# Mutating a minibinder against an Rrf2 family protein

The target is an Rrf2 family protein from Eubacteriales.

Target sequence: MLFTKECDYAIRIMRALSSGEFINVSTICTMENLSSAMTYKITRKLEKAGLLKSLRGANGGYALNRSLKDISLYDVCTSIEPDILLLECMKKDYQCSMNTQNTPCLVHGEFCRIQRILLQELQHKNLAELFRK

Starting binder sequence: GKMSKKEKKRYEKLLIQEEILDKMVDEADKQAENNNSEVYKILEKILLKKRMKVVKQIYKIAAKYQ

Modelled complex:
Amino acid sequence: MLFTKECDYAIRIMRALSSGEFINVSTICTMENLSSAMTYKITRKLEKAGLLKSLRGANGGYALNRSLKDISLYDVCTSIEPDILLLECMKKDYQCSMNTQNTPCLVHGEFCRIQRILLQELQHKNLAELFRK
Amino acid sequence: GKMSKKEKKRYEKLLIQEEILDKMVDEADKQAENNNSEVYKILEKILLKKRMKVVKQIYKIAAKYQ
Repeated sequence: MLFTKECDYAIRIMRALSSGEFINVSTICTMENLSSAMTYKITRKLEKAGLLKSLRGANGGYALNRSLKDISLYDVCTSIEPDILLLECMKKDYQCSMNTQNTPCLVHGEFCRIQRILLQELQHKNLAELFRK
Repeated sequence: GKMSKKEKKRYEKLLIQEEILDKMVDEADKQAENNNSEVYKILEKILLKKRMKVVKQIYKIAAKYQ
């Protein structure tokens, strides 16, 4: 599948933290209308990937660990879902309905080309650009 | 005039690319609306730009043989 809901939630959490301030999980949940359980799960994944840092205590929470200009959409999405596939037909067990001796190579080759281009575009889309109005 | 073998291969490849991109745009649009997804909205914009480039190339070839 393309992107999971967790990838979308991760982008929203990064948006909540775009000020660069430390923000606690409760406030992040309110800002982006997310469940506490989902927010905790995703912030931990983002911290493990080095995109967020945490601070313990009453005035703690999460903050960006890197500049938004240096974080791509690809970075965020792969921190959540390492096996990003843009089309279901790119799964290794997929069978194409147009499969013939000559057609499978051409169709499969074009899917791979398009996926590579899209993944490259996601690697070049940084969050500073995305969060600008 | 008739297309050369090279141009026919190029044209067929572009038609396959357009069909693939059209299906990807439709799926991204559905996901963006159904889930109010910022990621899918961004993906849809990227896919539309790529599809338009392919469509322009298709029209450029077709115009040669009018």

All structures and changes in binding described here are computed predictions, and none has been checked by experiment.

## Step 1. Position 38

Mutating binder glutamate 38 to serine, in the second helix, is disfavored by the calculation. Serine removes a negative charge and forms helices less readily, but neither version docks reliably, so no contact explains the difference. The starting design remains the parent, the best design so far and the base for the next mutation.

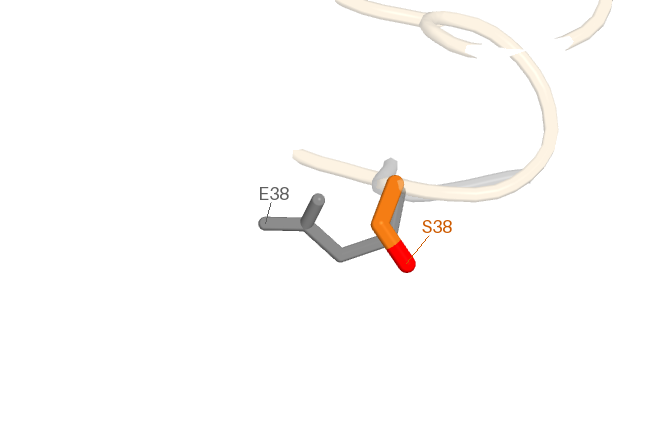
Glutamate 38 to serine, old binder overlaid on the new pose, with the old side chain gray and the new one orange; target residues, blue in these close-ups, are too distant to appear. Here and below, any dashes link polar atoms that lie close in one sampled model; the text follows the consensus of the predictions, so the two can differ.

## Step 2. Position 24

Changing methionine 24 to glutamate, in the binder's first helix, is inferior by the score. A flexible hydrophobic side chain becomes a charged one. With the docking uncertain both before and after, the cost cannot be traced to the interface. The parent stays.

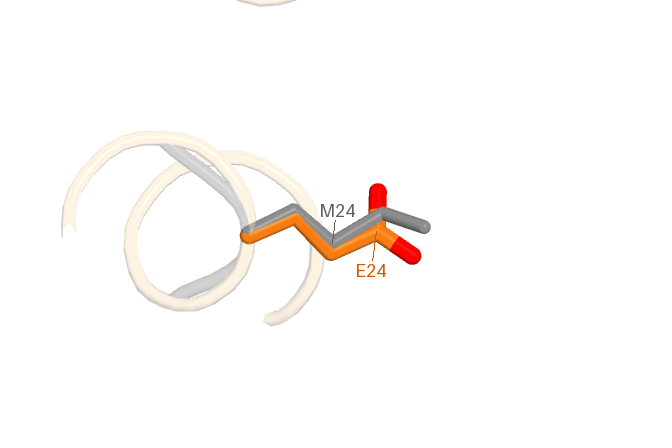
Methionine 24 to glutamate, old binder overlaid on the new pose, with no target residue near enough to draw.

## Step 3. Position 39

The calculation favors valine 39 to leucine, in the second helix. The binder now settles into a defined position, with Leu39 against target Phe3 and Cys77 and its backbone hydrogen-bonded to target Asp8. Leucine reaches farther than valine and suits a helix better, which may let it anchor in this hydrophobic patch. This variant becomes the parent.

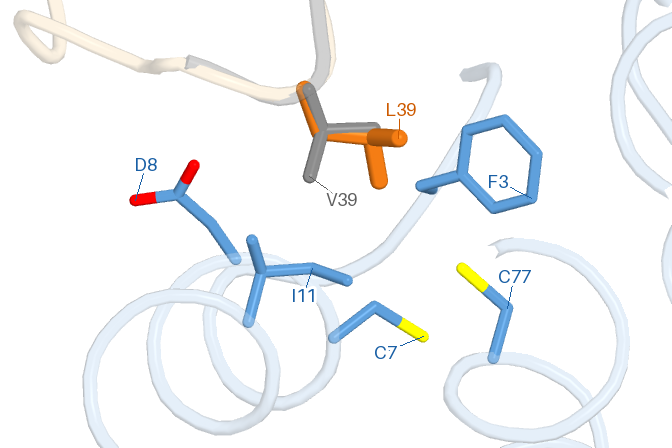
Valine 39 to leucine, with target Phe3, Cys7, Asp8, Ile11 and Cys77.

## Step 4. Position 43

Leucine 43 to phenylalanine, one turn along the same helix, is strongly disfavored by the calculation. The parent's leucine rests against target Leu2, Phe3 and Leu118, whereas the variant has no dependable binding mode. Both side chains are hydrophobic, so the likely problem is the bulk and rigidity of the ring. Leu43 is kept.

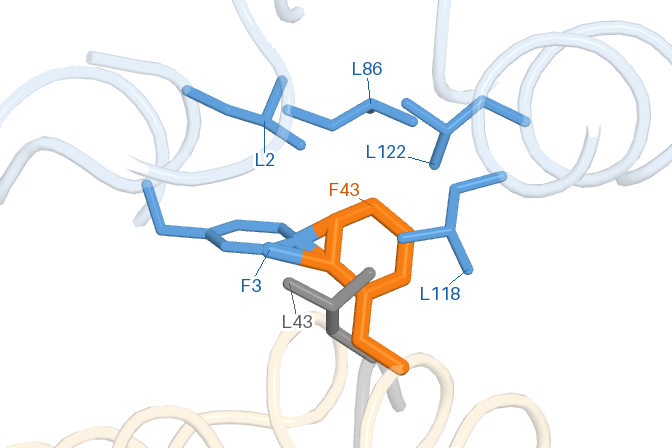
Leucine 43 to phenylalanine, with target Leu2, Phe3, Leu86, Leu118 and Leu122.

## Step 5. Position 38

By the score, glutamate 38 to arginine is far inferior. In the parent, Glu38 forms a salt bridge with target Arg15 and a backbone hydrogen bond to target Asp8. With arginine, the docking becomes uncertain. Reversing the charge plausibly turns attraction to Arg15 into repulsion, although that does not show that an acid is required here. The parent is unchanged.

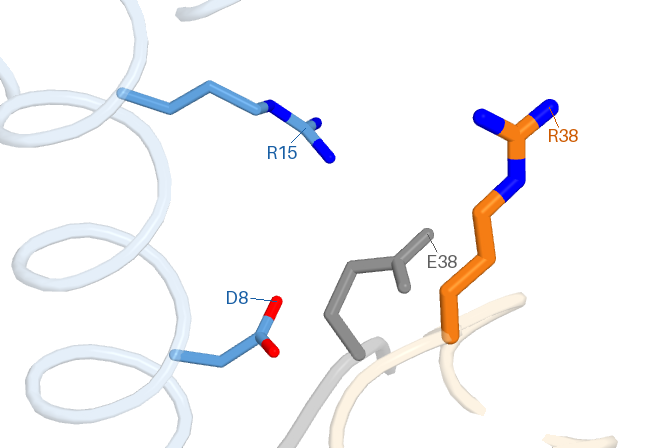
Glutamate 38 to arginine, overlaid on the parent's pose, with target Asp8 and Arg15.

## Step 6. Position 39

Replacing leucine 39 with lysine is disfavored by the calculation. Leucine nestles against target Phe3 and Cys77, and without it the model cannot place the binder reliably. Lysine could in principle pair with nearby target Asp8, but burying its charge in a hydrophobic patch probably costs more than that would return. Leu39 stays.

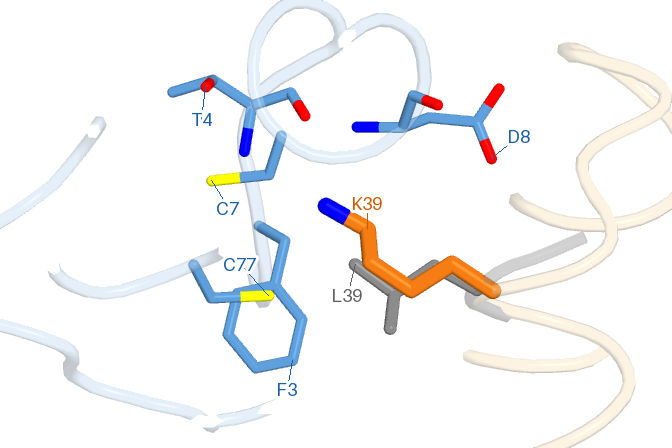
Leucine 39 to lysine, overlaid on the parent's pose, with target Phe3, Thr4, Cys7, Asp8 and Cys77.

## Step 7. Position 19

Glutamate 19 to aspartate, in the first helix, leaves the score essentially level. Glu19 lies against target Tyr94, while the shorter acid only grazes target Met98. Giving up the Tyr94 contact has little effect, suggesting that it contributes little. The parent is retained.

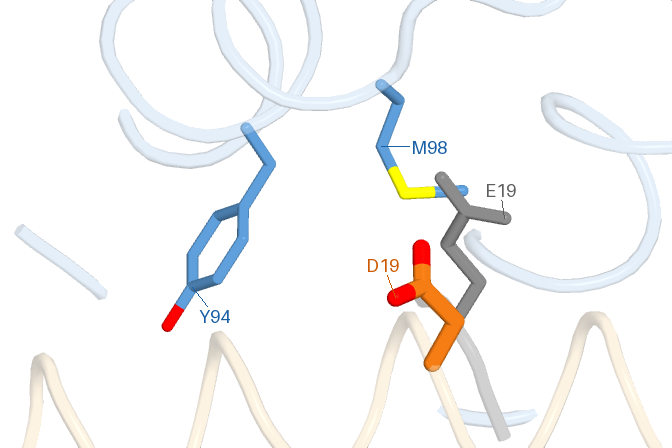
Glutamate 19 to aspartate, with target Tyr94 and Met98.

## Step 8. Positions 19 and 33

The calculation is indifferent to glutamate 19 to isoleucine combined with glutamate 33 to glutamine, both in the first helix. Like aspartate, Ile19 leaves target Tyr94 and merely brushes target Met98. Residue 33 has no lasting contact with the target in either form. Both positions look peripheral, and neither mutation is adopted.

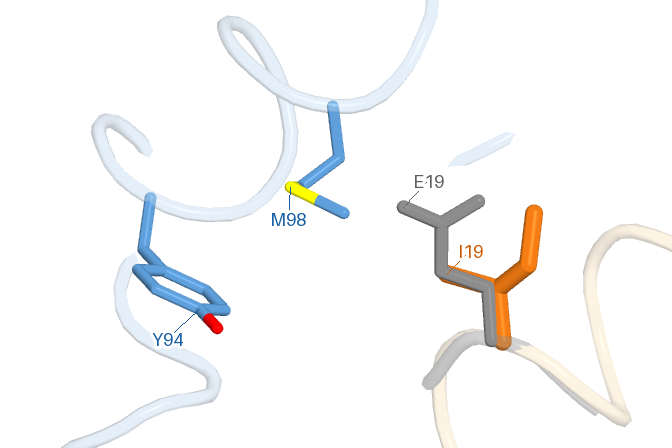
Glutamate 19 to isoleucine, with target Tyr94 and Met98.

## Step 9. Positions 27 and 39

Together, glutamate 27 to tyrosine and leucine 39 to histidine are inferior by the score. In the parent, Glu27 on the first helix touches target Met90, and Leu39 meets target Phe3 and Cys77. The double mutant has no well-defined placement. A polar ring in leucine's hydrophobic site is a reasonable suspect, given the lysine result, but the two effects cannot be separated. Both mutations are dropped.

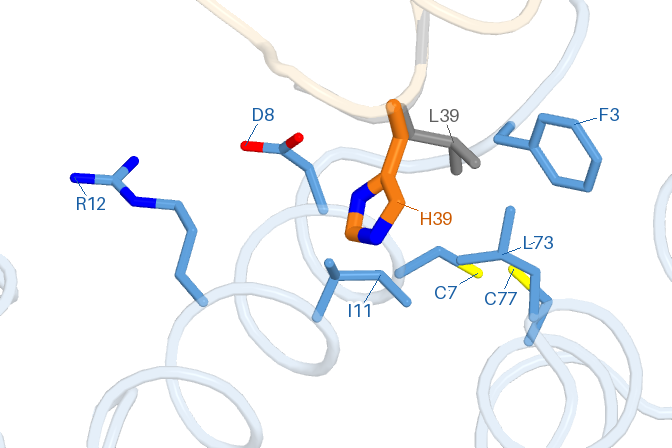
Leucine 39 to histidine, overlaid on the parent's pose, with target residues including Phe3, Asp8, Ile11 and Cys77.

## Step 10. Position 46

The calculation heavily disfavors isoleucine 46 to phenylalanine, in the second helix. Ile46 fits against Leu118 and Glu121 on a target helix, and the aromatic replacement leaves the docking unresolved. There may be too little room for a ring between the two helices. The parent keeps Ile46.

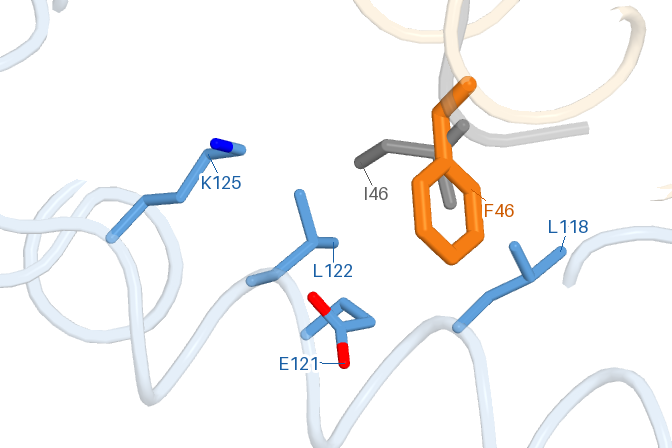
Isoleucine 46 to phenylalanine, with target Leu118, Glu121, Leu122 and Lys125.

## Step 11. Position 43

Leucine 43 to valine is superior by the score. Valine gives up target Leu2 but holds on to Phe3 and Leu118. Elsewhere, binder Leu39 gains target Ile11 and binder Ile42 gains target Lys125, while binder Met24 loses target Leu87. The smaller side chain may let the second helix sit more snugly, which also fits the result with phenylalanine. Val43 joins Leu39 in the new parent.

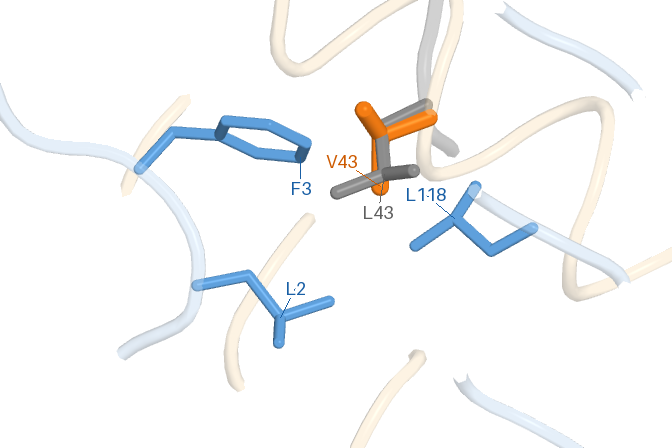
Leucine 43 to valine, with target Leu2, Phe3 and Leu118.

## Step 12. Positions 16 and 27

Pairing isoleucine 16 to valine with glutamate 27 to serine, both in the first helix, is disfavored by the calculation. Val16 meets the same target residues as isoleucine: Leu106, Val107 and Glu110. Residue 27 only skims target Met1, before and after. Binder Leu39 does lose target Ile11, but the contacts do not reveal which mutation is responsible. The parent stands.

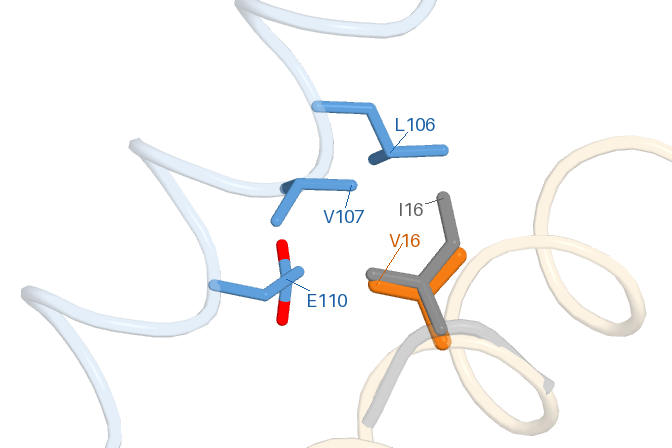
Isoleucine 16 to valine, with target Leu106, Val107 and Glu110.

## Step 13. Position 16

Isoleucine 16 to histidine proves far inferior by the score. Isoleucine covers target Leu106, Val107 and Glu110, whereas histidine leaves the binder without a reliable position. A flat, polar ring is probably a poor match for the two aliphatic target side chains, even with an acid close by. Ile16 is kept.

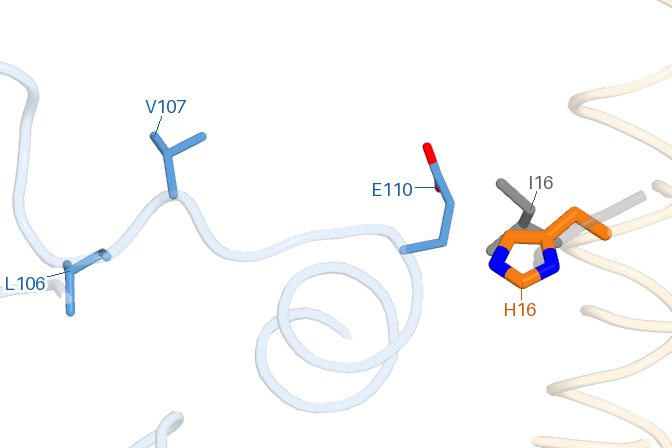
Isoleucine 16 to histidine, with target Leu106, Val107 and Glu110.

## Step 14. Position 50

Lysine 50 to methionine, in the second helix, is favored by the calculation. Lysine touches target Ile117, and methionine reaches both Ile117 and Ile114, although binder Ile42 loses target Lys125. Methionine is similarly long and flexible but uncharged, which likely suits this pair of isoleucines. Met50 is carried into the new parent.

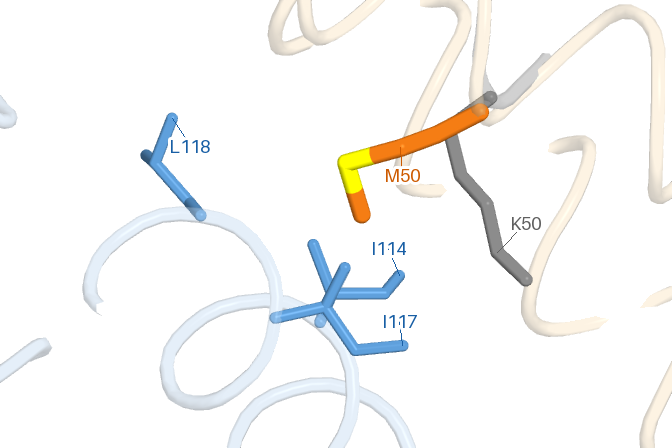
Lysine 50 to methionine, with target Ile114, Ile117 and Leu118.

## Step 15. Position 43

The score rates valine 43 to phenylalanine as far inferior. This time the binder stays docked: the ring adds target Leu2 to valine's partners, Phe3 and Leu118, and binder Leu39 now presses on target Asp8. These added contacts do not explain the decline. Across the variants at this position, smaller is better, so crowding is the likely cause. Val43 remains.

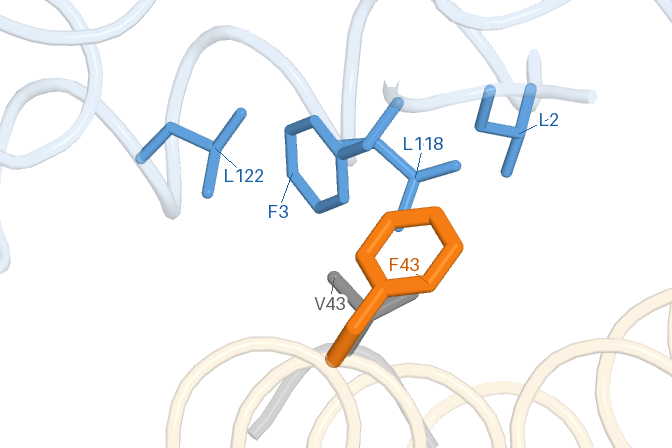
Valine 43 to phenylalanine, with target Leu2, Phe3, Leu118 and Leu122.

## Step 16. Position 35

Asparagine 35 to glutamate, at the end of the first helix, is neither favored nor disfavored by the calculation. A glancing contact with target Lys5 becomes a salt bridge. Such pairs often gain little when exposed, because water already solvates both charges well, and that may be the case here. The parent keeps Asn35.

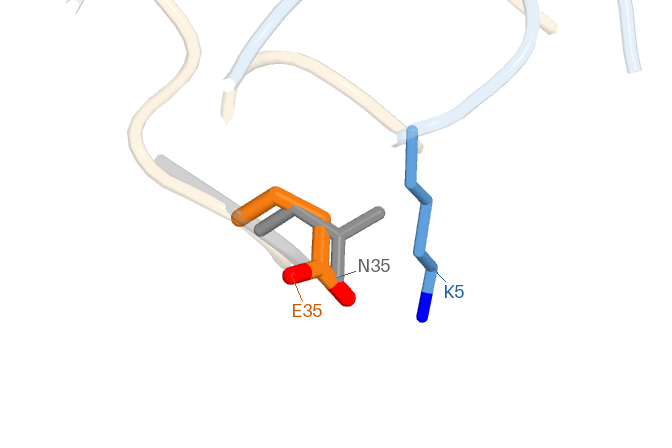
Asparagine 35 to glutamate, with target Lys5.

## Step 17. Positions 24 and 38

Methionine 24 to tryptophan together with glutamate 38 to isoleucine is superior by the score. Met24 touches target Leu2 and Ile114, while Trp24 leaves Leu2 and spreads across Leu86, Phe111, Ile114 and Gln115. Glu38, in this parent, makes only faint contact with target Asp8 and Arg15, so there is little charge pairing to lose. Ile38 lies against target Ile11 and Leu130, and its backbone hydrogen-bonds to Asp8. Binder Leu39 loses target Cys7.

Both mutations plausibly bury more hydrophobic surface, but neither is tested alone, so the credit belongs to the pair. Both are kept.

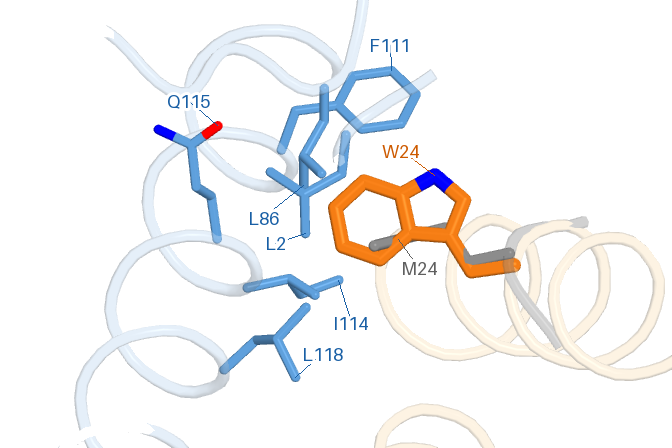
Methionine 24 to tryptophan, with target Leu2, Leu86, Phe111, Ile114, Gln115 and Leu118.

## The resulting design

The best design is the one from step 17, carrying Trp24, Ile38, Leu39, Val43 and Met50. It is far superior to the starting binder by the score, and its interface is predicted with confidence.

Final binder sequence: GKMSKKEKKRYEKLLIQEEILDKWVDEADKQAENNNSILYKIVEKILLKMRMKVVKQIYKIAAKYQ

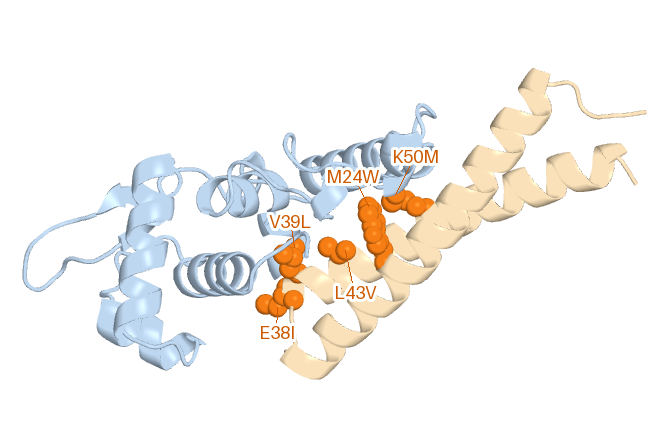
The final complex, with the target pale blue, the binder pale orange and the side chains that differ from the start as orange spheres.

## What this target wants from a binder

The predictions favor a largely hydrophobic interface shared between two binder helices. On the second helix, they favor leucine at 39 against target Phe3, Ile11 and Cys77, a small valine at 43 against Phe3 and Leu118, isoleucine at 46 against Leu118, Glu121, Leu122 and Lys125, and uncharged methionine at 50 against Ile114 and Ile117. On the first helix, they favor isoleucine at 16 against target Leu106, Val107 and Glu110. The large ring of Trp24, beside target Leu86 and Phe111, is favored in combination with Ile38, beside target Ile11 and Leu130.

Binder Ile20, Leu21, Ile42 and Leu47 fill out the modelled hydrophobic surface, though no step tests them. Hydrogen bonds complete the interface: binder Ser37 and the backbone at 38 and 39 engage target Asp8, binder Tyr40 engages the backbone of target Phe3, and binder Gln17 engages target Glu110.

The calculations argue against phenylalanine at binder positions 43 and 46, histidine at 16, lysine at 39 and arginine at 38. Serine at 38 and glutamate at 24 are also disfavored, though only in the starting design with its uncertain docking. The mutations tried at 19, 33 and 35 make little difference, even with a new salt bridge. Overall, the predictions favor hydrophobic side chains sized to each site over extra bulk or peripheral charge pairs.